# Fitting a minibinder to the helical face of YjcQ

A tyrosine on one helix of the Erysipelothrix protein YjcQ offers a binder both a broad aromatic ring and a hydroxyl for hydrogen bonding. Our 92-residue minibinder starts with its first helix and its C-terminal loop gathered around this side chain.

Target sequence: MKLNIDCVRDILLHLEHTEPTITFEDLSLNDLQNTNDIKECMDHLHKMHQANIVTLSSTDSENPSIQLTQNGKNLIEAVKDTNLYNEFKNEINQKYPIYTVEIFAYGLFAYRSTRYGY

Starting binder: SEDYKEIKEIAYDILVAAMMILENNEEEAEIPLGDDILIVRRDKERGNFIATFKGKEYILYRDKDGFLFIKAAESGDKLKLDIPKDFAAFLQ

Folding the sequences together gives this model.
Amino acid sequence: MKLNIDCVRDILLHLEHTEPTITFEDLSLNDLQNTNDIKECMDHLHKMHQANIVTLSSTDSENPSIQLTQNGKNLIEAVKDTNLYNEFKNEINQKYPIYTVEIFAYGLFAYRSTRYGY
Amino acid sequence: SEDYKEIKEIAYDILVAAMMILENNEEEAEIPLGDDILIVRRDKERGNFIATFKGKEYILYRDKDGFLFIKAAESGDKLKLDIPKDFAAFLQ
Repeated sequence: MKLNIDCVRDILLHLEHTEPTITFEDLSLNDLQNTNDIKECMDHLHKMHQANIVTLSSTDSENPSIQLTQNGKNLIEAVKDTNLYNEFKNEINQKYPIYTVEIFAYGLFAYRSTRYGY
Repeated sequence: SEDYKEIKEIAYDILVAAMMILENNEEEAEIPLGDDILIVRRDKERGNFIATFKGKEYILYRDKDGFLFIKAAESGDKLKLDIPKDFAAFLQ
């Protein structure tokens, strides 16, 4: 199943502007333009957790606390460059299926290093 | 350098192939690039990946400081990939 990288980017950009730790309920779907519903958002948060982009902790699995890792902070710096992100999405994401957040991050960093004018 | 230019053109594909090899626990991946084929294989002894393209060999490796490079095996020309060091640990 293909990853929705726009959803990952929206979550990261939201987390950059919040307190260091927020709950899933605090995550406003109104600010996540490319996230279709709550279930998609939670699914992508778990994929980000598997890739060590965020930590998720909770006594309630439906409302985890969310915190960026250092890897998450590093990925934010790449995805916040809108021209880089859009070039990557338009040229590379269509060419190769991206199923994991690890491949997304490595792909974006590699694109930045080689083709984007690095 | 001609090798350096080639590295820049195929570095993304080499890295993606290496990640696919690791995720699938395989030994090799083949990536068609136009009329040519990029072949990437795992070197478990050294912890590297070896790429073959248009009859030339390239090496994806980590230096002693943990940074990722791609080197043309014959010439020694190399390109540093600007990948955060914590991410580079995935290719150990």

The structures and binding outcomes here are all computed predictions, with no measured affinities behind them. Each mutant is made from the best design so far and compared with it.

## The first helix and the C-terminal loop

The binder's L15, in the first helix, rests against that tyrosine, Y106. What happens when L15Q makes it polar? Predicted affinity holds about level, and leucine stays. Glutamine keeps the packing and adds a hydrogen bond to Y106, which may just repay the cost of taking an amide out of water.

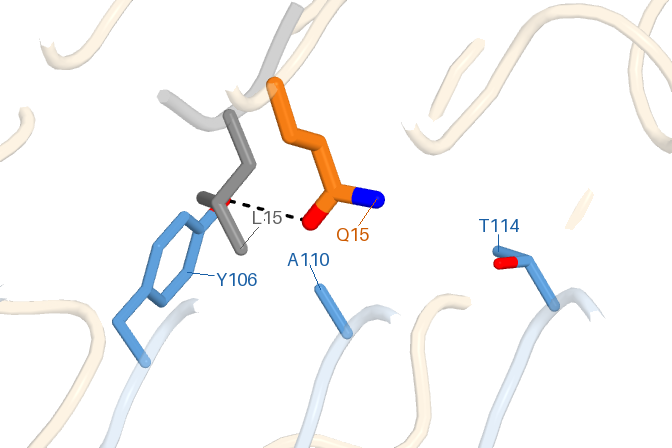
L15Q beside target Y106, A110 and T114, with the old side chain gray, the new one orange and the target's residues blue. Dashes in these pictures mark polar contacts in a single prediction; the text follows the consensus of the predictions, so the two can differ.

One turn away, binder Y12 lies across target F88, I92, Y96, G107 and A110. What if Y12G removes the side chain? The mutant scores about the same and is set aside. Glycine only grazes I92 and A110, but binder Y4 and K8 now reach target Y118 and T114, perhaps compensating.

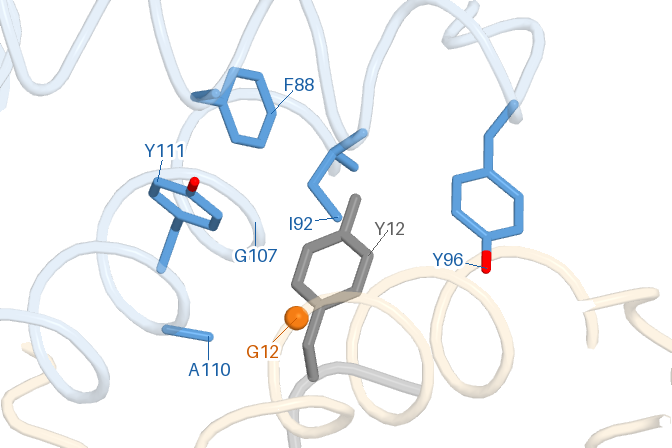
Y12G among target F88, I92, Y96, G107 and A110.

Binder A11 sets its methyl group against target T114. How does the longer side chain of A11Q fare? It brings a large predicted loss. The binder can no longer be placed with confidence, so crowding is only a guess at the cause.

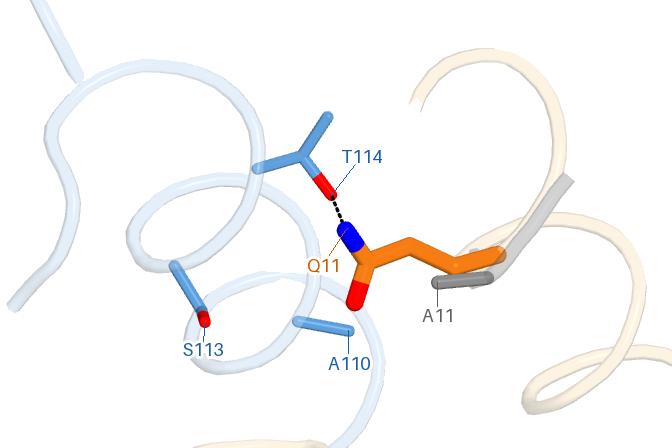
A11Q near target A110, S113 and T114.

In the binder's loop, L81 just brushes target S113 and T114. What does a ring do here, in L81Y? This mutant is expected to be a weaker binder. Tyrosine packs against target A110 and T114, so the contacts do not explain the loss.

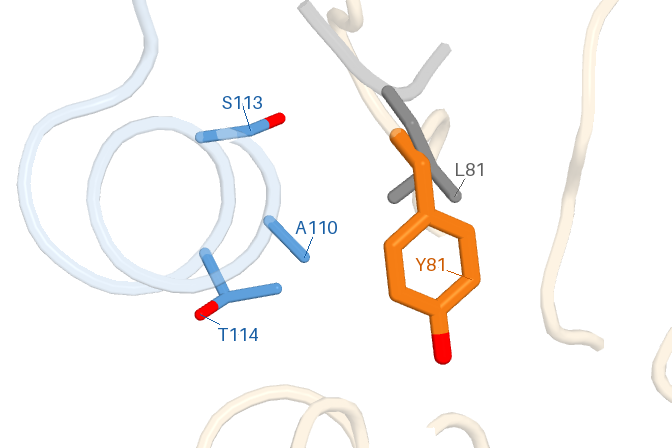
L81Y with target A110, S113 and T114.

Back on the helix, what follows if L15S shortens the side chain lying on target Y106? There is no clear predicted change, and the edit is dropped. Serine still meets the ring and binder I83 joins it, possibly covering for the missing bulk.

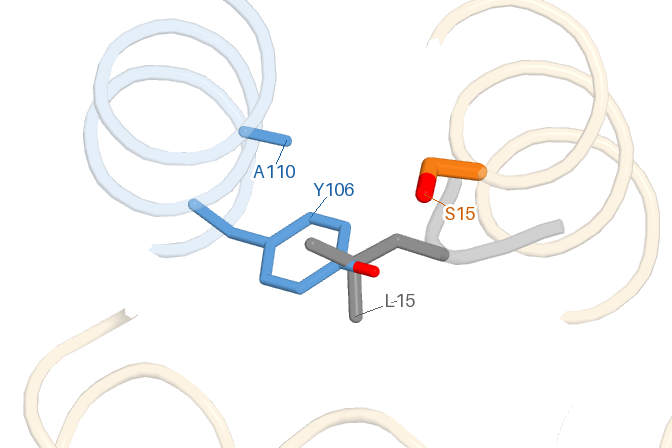
L15S beside target Y106 and A110.

And if L15I offers Y106 a leucine isomer that branches closer to the backbone? By the model, binding is about as likely as before, so leucine remains. Isoleucine touches both Y106 and A110 on the target; this position seems to accept varied side chains.

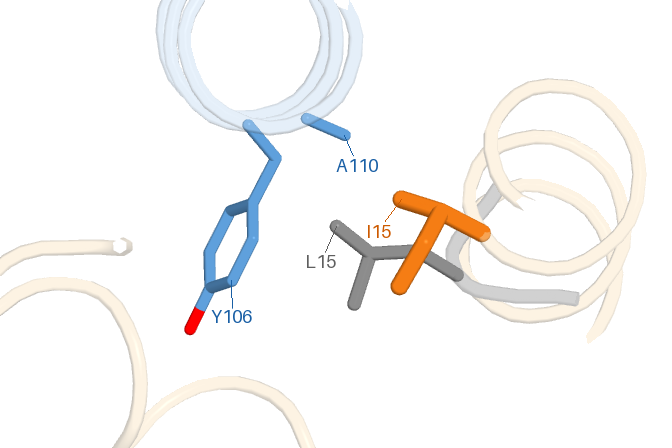
L15I facing target Y106 and A110.

Binder D82, in the loop, forms a salt bridge with target R112 and a backbone hydrogen bond to S113. What does D82P do? Predicted affinity falls steeply, and no reliable arrangement of the complex emerges. Proline removes the charge and the backbone NH while restricting the loop, and any of these could be responsible.

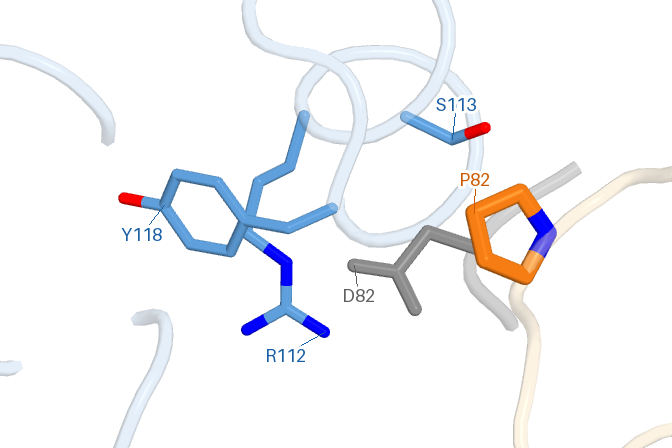
D82P near target R112, S113 and Y118.

Consider binder Y12 again, spread over target F88, I92, Y96, G107 and A110. What if Y12F takes away only its hydroxyl? The mutant scores above the start and becomes the best design so far. The ring keeps I92 and A110 and exchanges its other partners for Y111 and R115. Without a hydroxyl to satisfy, it may settle more freely.

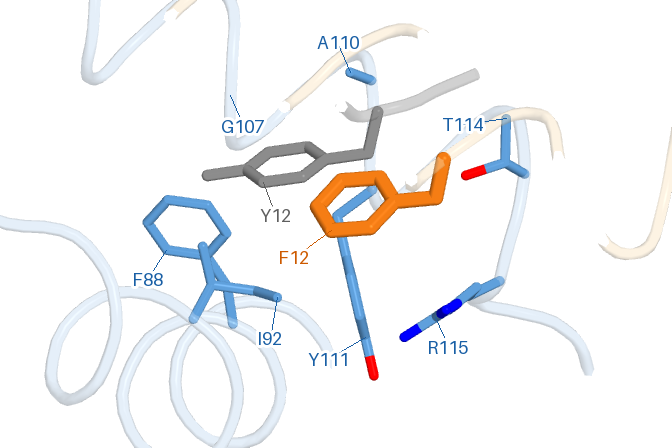
Y12F among target F88, I92, A110, Y111 and R115.

## In and around the Y106 site

Binder G34, in a loop, and F49, in the third strand, have no lasting contact with the target. Do G34E and F49Y together matter? The prediction hardly moves, and neither is kept. Both new side chains also stay clear of the target, which probably explains it.

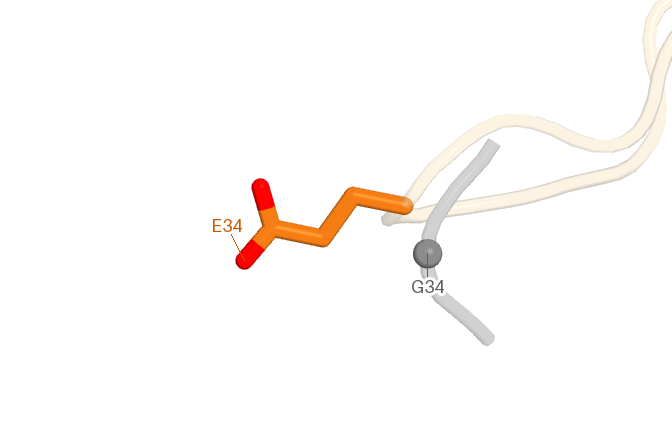
G34E, with no target residue close enough to draw.

Binder F87 reaches from the C-terminal loop to target I53, N71, A105 and F109. How does the flexible chain of F87M compare? It is less likely to bind, by the model. Methionine touches N71, Y106 and F109 but gives up I53 and A105, and the binder shifts. It may be drawing the loop into a less favorable position.

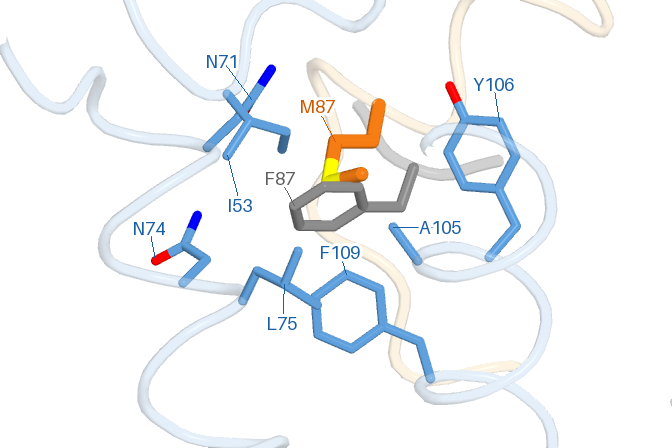
F87M amid target I53, N71, A105, Y106 and F109.

Where binder A11 meets target T114, what comes of adding two methyl groups with A11V? Predicted affinity falls. Valine only skims A110 and T114, the binder moves, and its F12 leaves target A110, Y111 and R115. A branched side chain probably keeps the helix from lying as close.

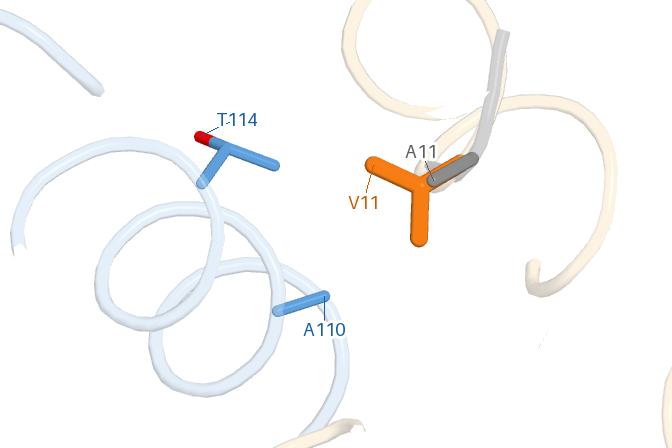
A11V near target A110 and T114, with the old binder laid onto the new pose.

Near the binder's end, L91 leans on target Y106. What is the effect of trimming it with L91V? The mutant scores level with the best design so far and is not adopted. Valine loses steady touch with the target, suggesting that this contact contributes little.

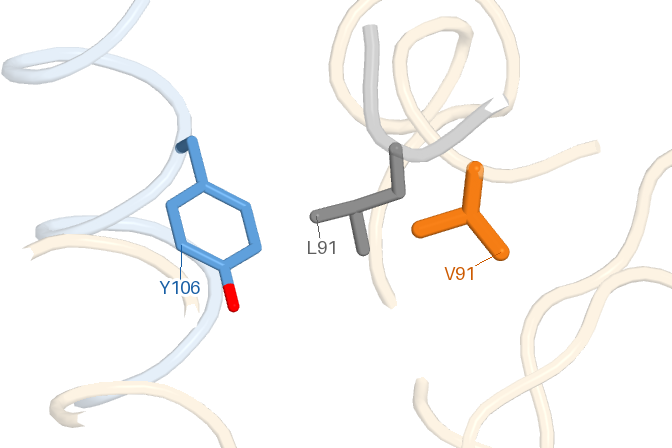
L91V beside target Y106.

Suppose A11H replaces the methyl on target T114 with a polar ring: which way does the prediction go? This is expected to be a far weaker binder. Histidine hydrogen-bonds to T114, but the binder is displaced and F12 loses the same partners as with A11V. Glutamine, valine and histidine are all larger than alanine, so space is the likely limit.

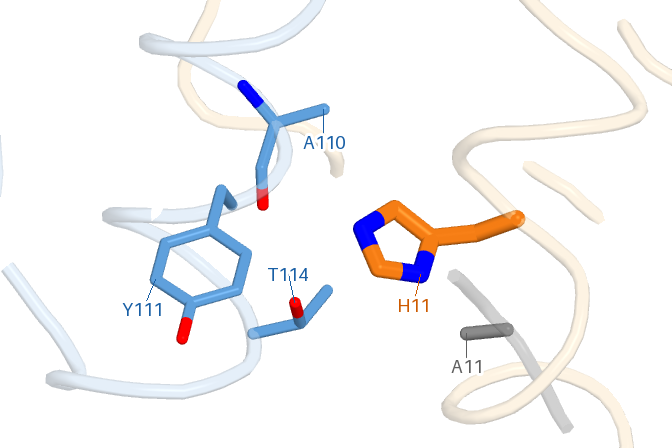
A11H near target A110, Y111 and T114.

Binder L15 now lies against target Y106 and A110, with a backbone hydrogen bond to Y106. What about L15V? The result is a predicted gain, and valine is carried forward. It keeps both packing partners without the hydrogen bond, while binder D13 trades target R115 for K95 and Y96. A compact nonpolar group may let the helix reseat, though the earlier edits here were made alongside Y12 and are not strictly comparable.

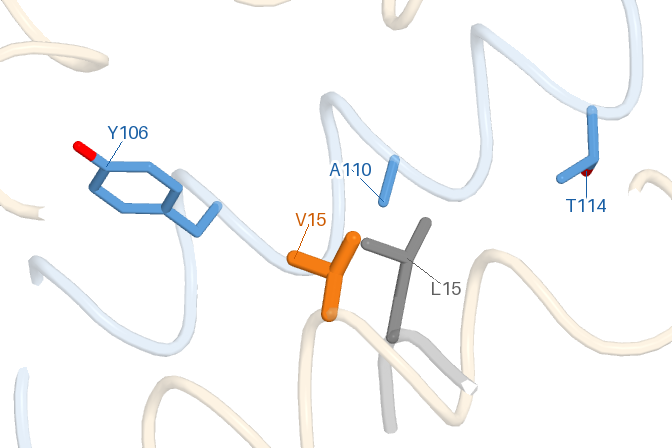
L15V with target Y106, A110 and T114.

## The loop's flanks and the patch around E91

Binder F90 also rests on target Y106. What happens when F90K swaps its ring for a positive charge? Predicted affinity rises, making this the best design so far. Lysine makes only glancing contact with target E102 and Y106, while binder L91 settles onto Y106. Attraction to the acidic E102 may help, although no salt bridge appears.

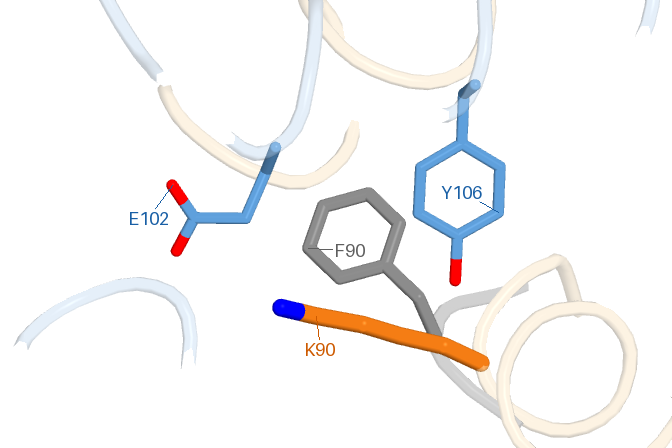
F90K near target E102 and Y106.

Binder P84 sits against target N74 and F109. How does the loop respond to P84M? The mutant scores below the best design so far. Methionine keeps N74 but loses F109, and the loop may also miss proline's rigidity.

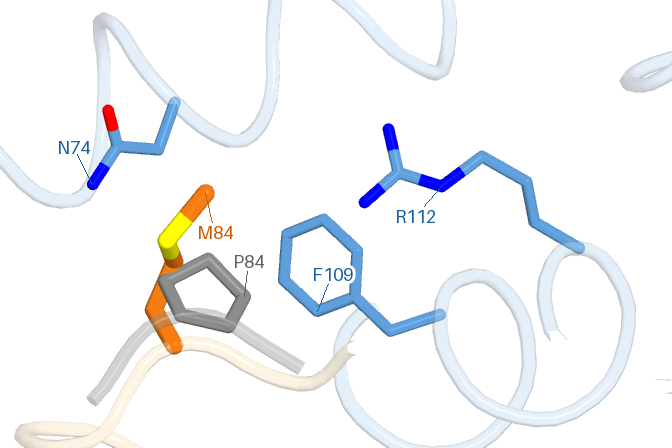
P84M with target N74, F109 and R112.

On the helix, binder D13 makes a salt bridge with target K95 and a hydrogen bond to Y96. What does D13Y change? Predicted affinity is much the same, so aspartate stays. Tyrosine hydrogen-bonds to target E91 and lies along E91, I92 and K95, apparently an even trade.

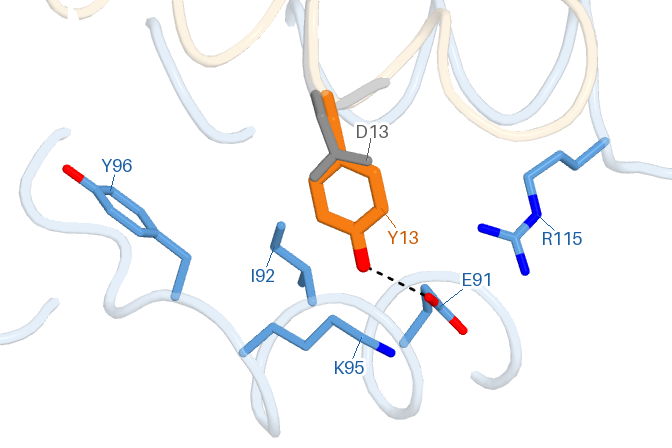
D13Y among target E91, I92, K95 and Y96.

Binder F12 now touches target F88, I92, Y96 and G107, while binder F87 covers I53, N71, A105, Y106 and F109. What if F12H and F87D make both polar at once? The mutant is more likely to bind, by the model, and both edits are kept. H12 hydrogen-bonds to target E91 and nestles against A110, Y111 and R115, binder E9 gains a salt bridge with R115, and D87 has no lasting target contact. The helix's new bonds may outweigh the lost packing, but neither edit is tested alone, so neither can take the credit.

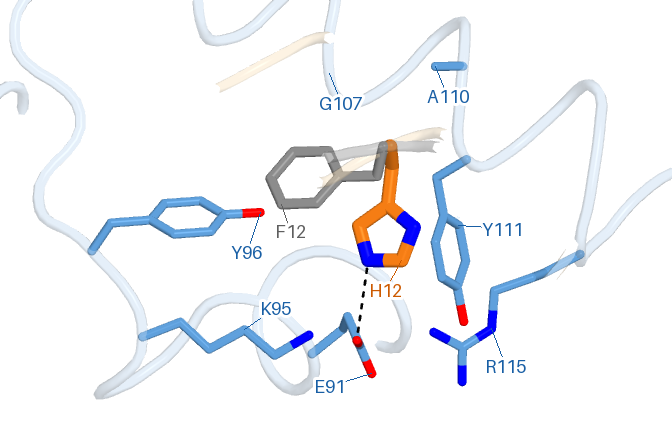
F12H among target E91, A110, Y111 and R115.

## The whole interface

This last mutant is the best overall, differing from the start by Y12H, L15V, F87D and F90K. It is expected to be a far stronger binder than the starting design, and its interface is modelled with confidence.

Final binder: SEDYKEIKEIAHDIVVAAMMILENNEEEAEIPLGDDILIVRRDKERGNFIATFKGKEYILYRDKDGFLFIKAAESGDKLKLDIPKDDAAKLQ

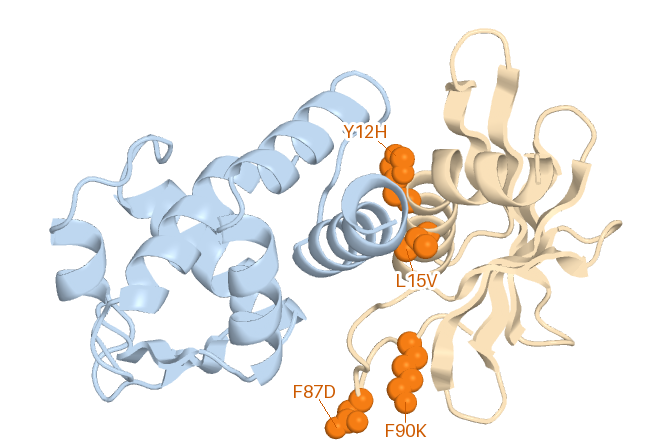
The final complex, with the target pale blue, the binder pale orange and the side chains that differ from the start as orange spheres.

What, then, does this target want? The predictions favor a closely seated first helix, with a small alanine at binder position 11 against target T114 and a compact valine at 15 against Y106 and A110. At 12 they prefer phenylalanine to tyrosine, and histidine does better still when it comes with D87. Polar contacts accompany this packing, from binder E9 to target R115 and from binder D13 to target K95 and Y96, though tyrosine serves about as well at 13.

In the binder's loop, the predictions favor keeping D82 beside target S113 and P84 against target F109, with lysine preferred to phenylalanine at 90. They disfavor larger residues at 11, tyrosine at 81, proline at 82, and methionine at 84 or 87. An extra contact is not in itself a predicted gain, especially when the helix has to move to make room for it.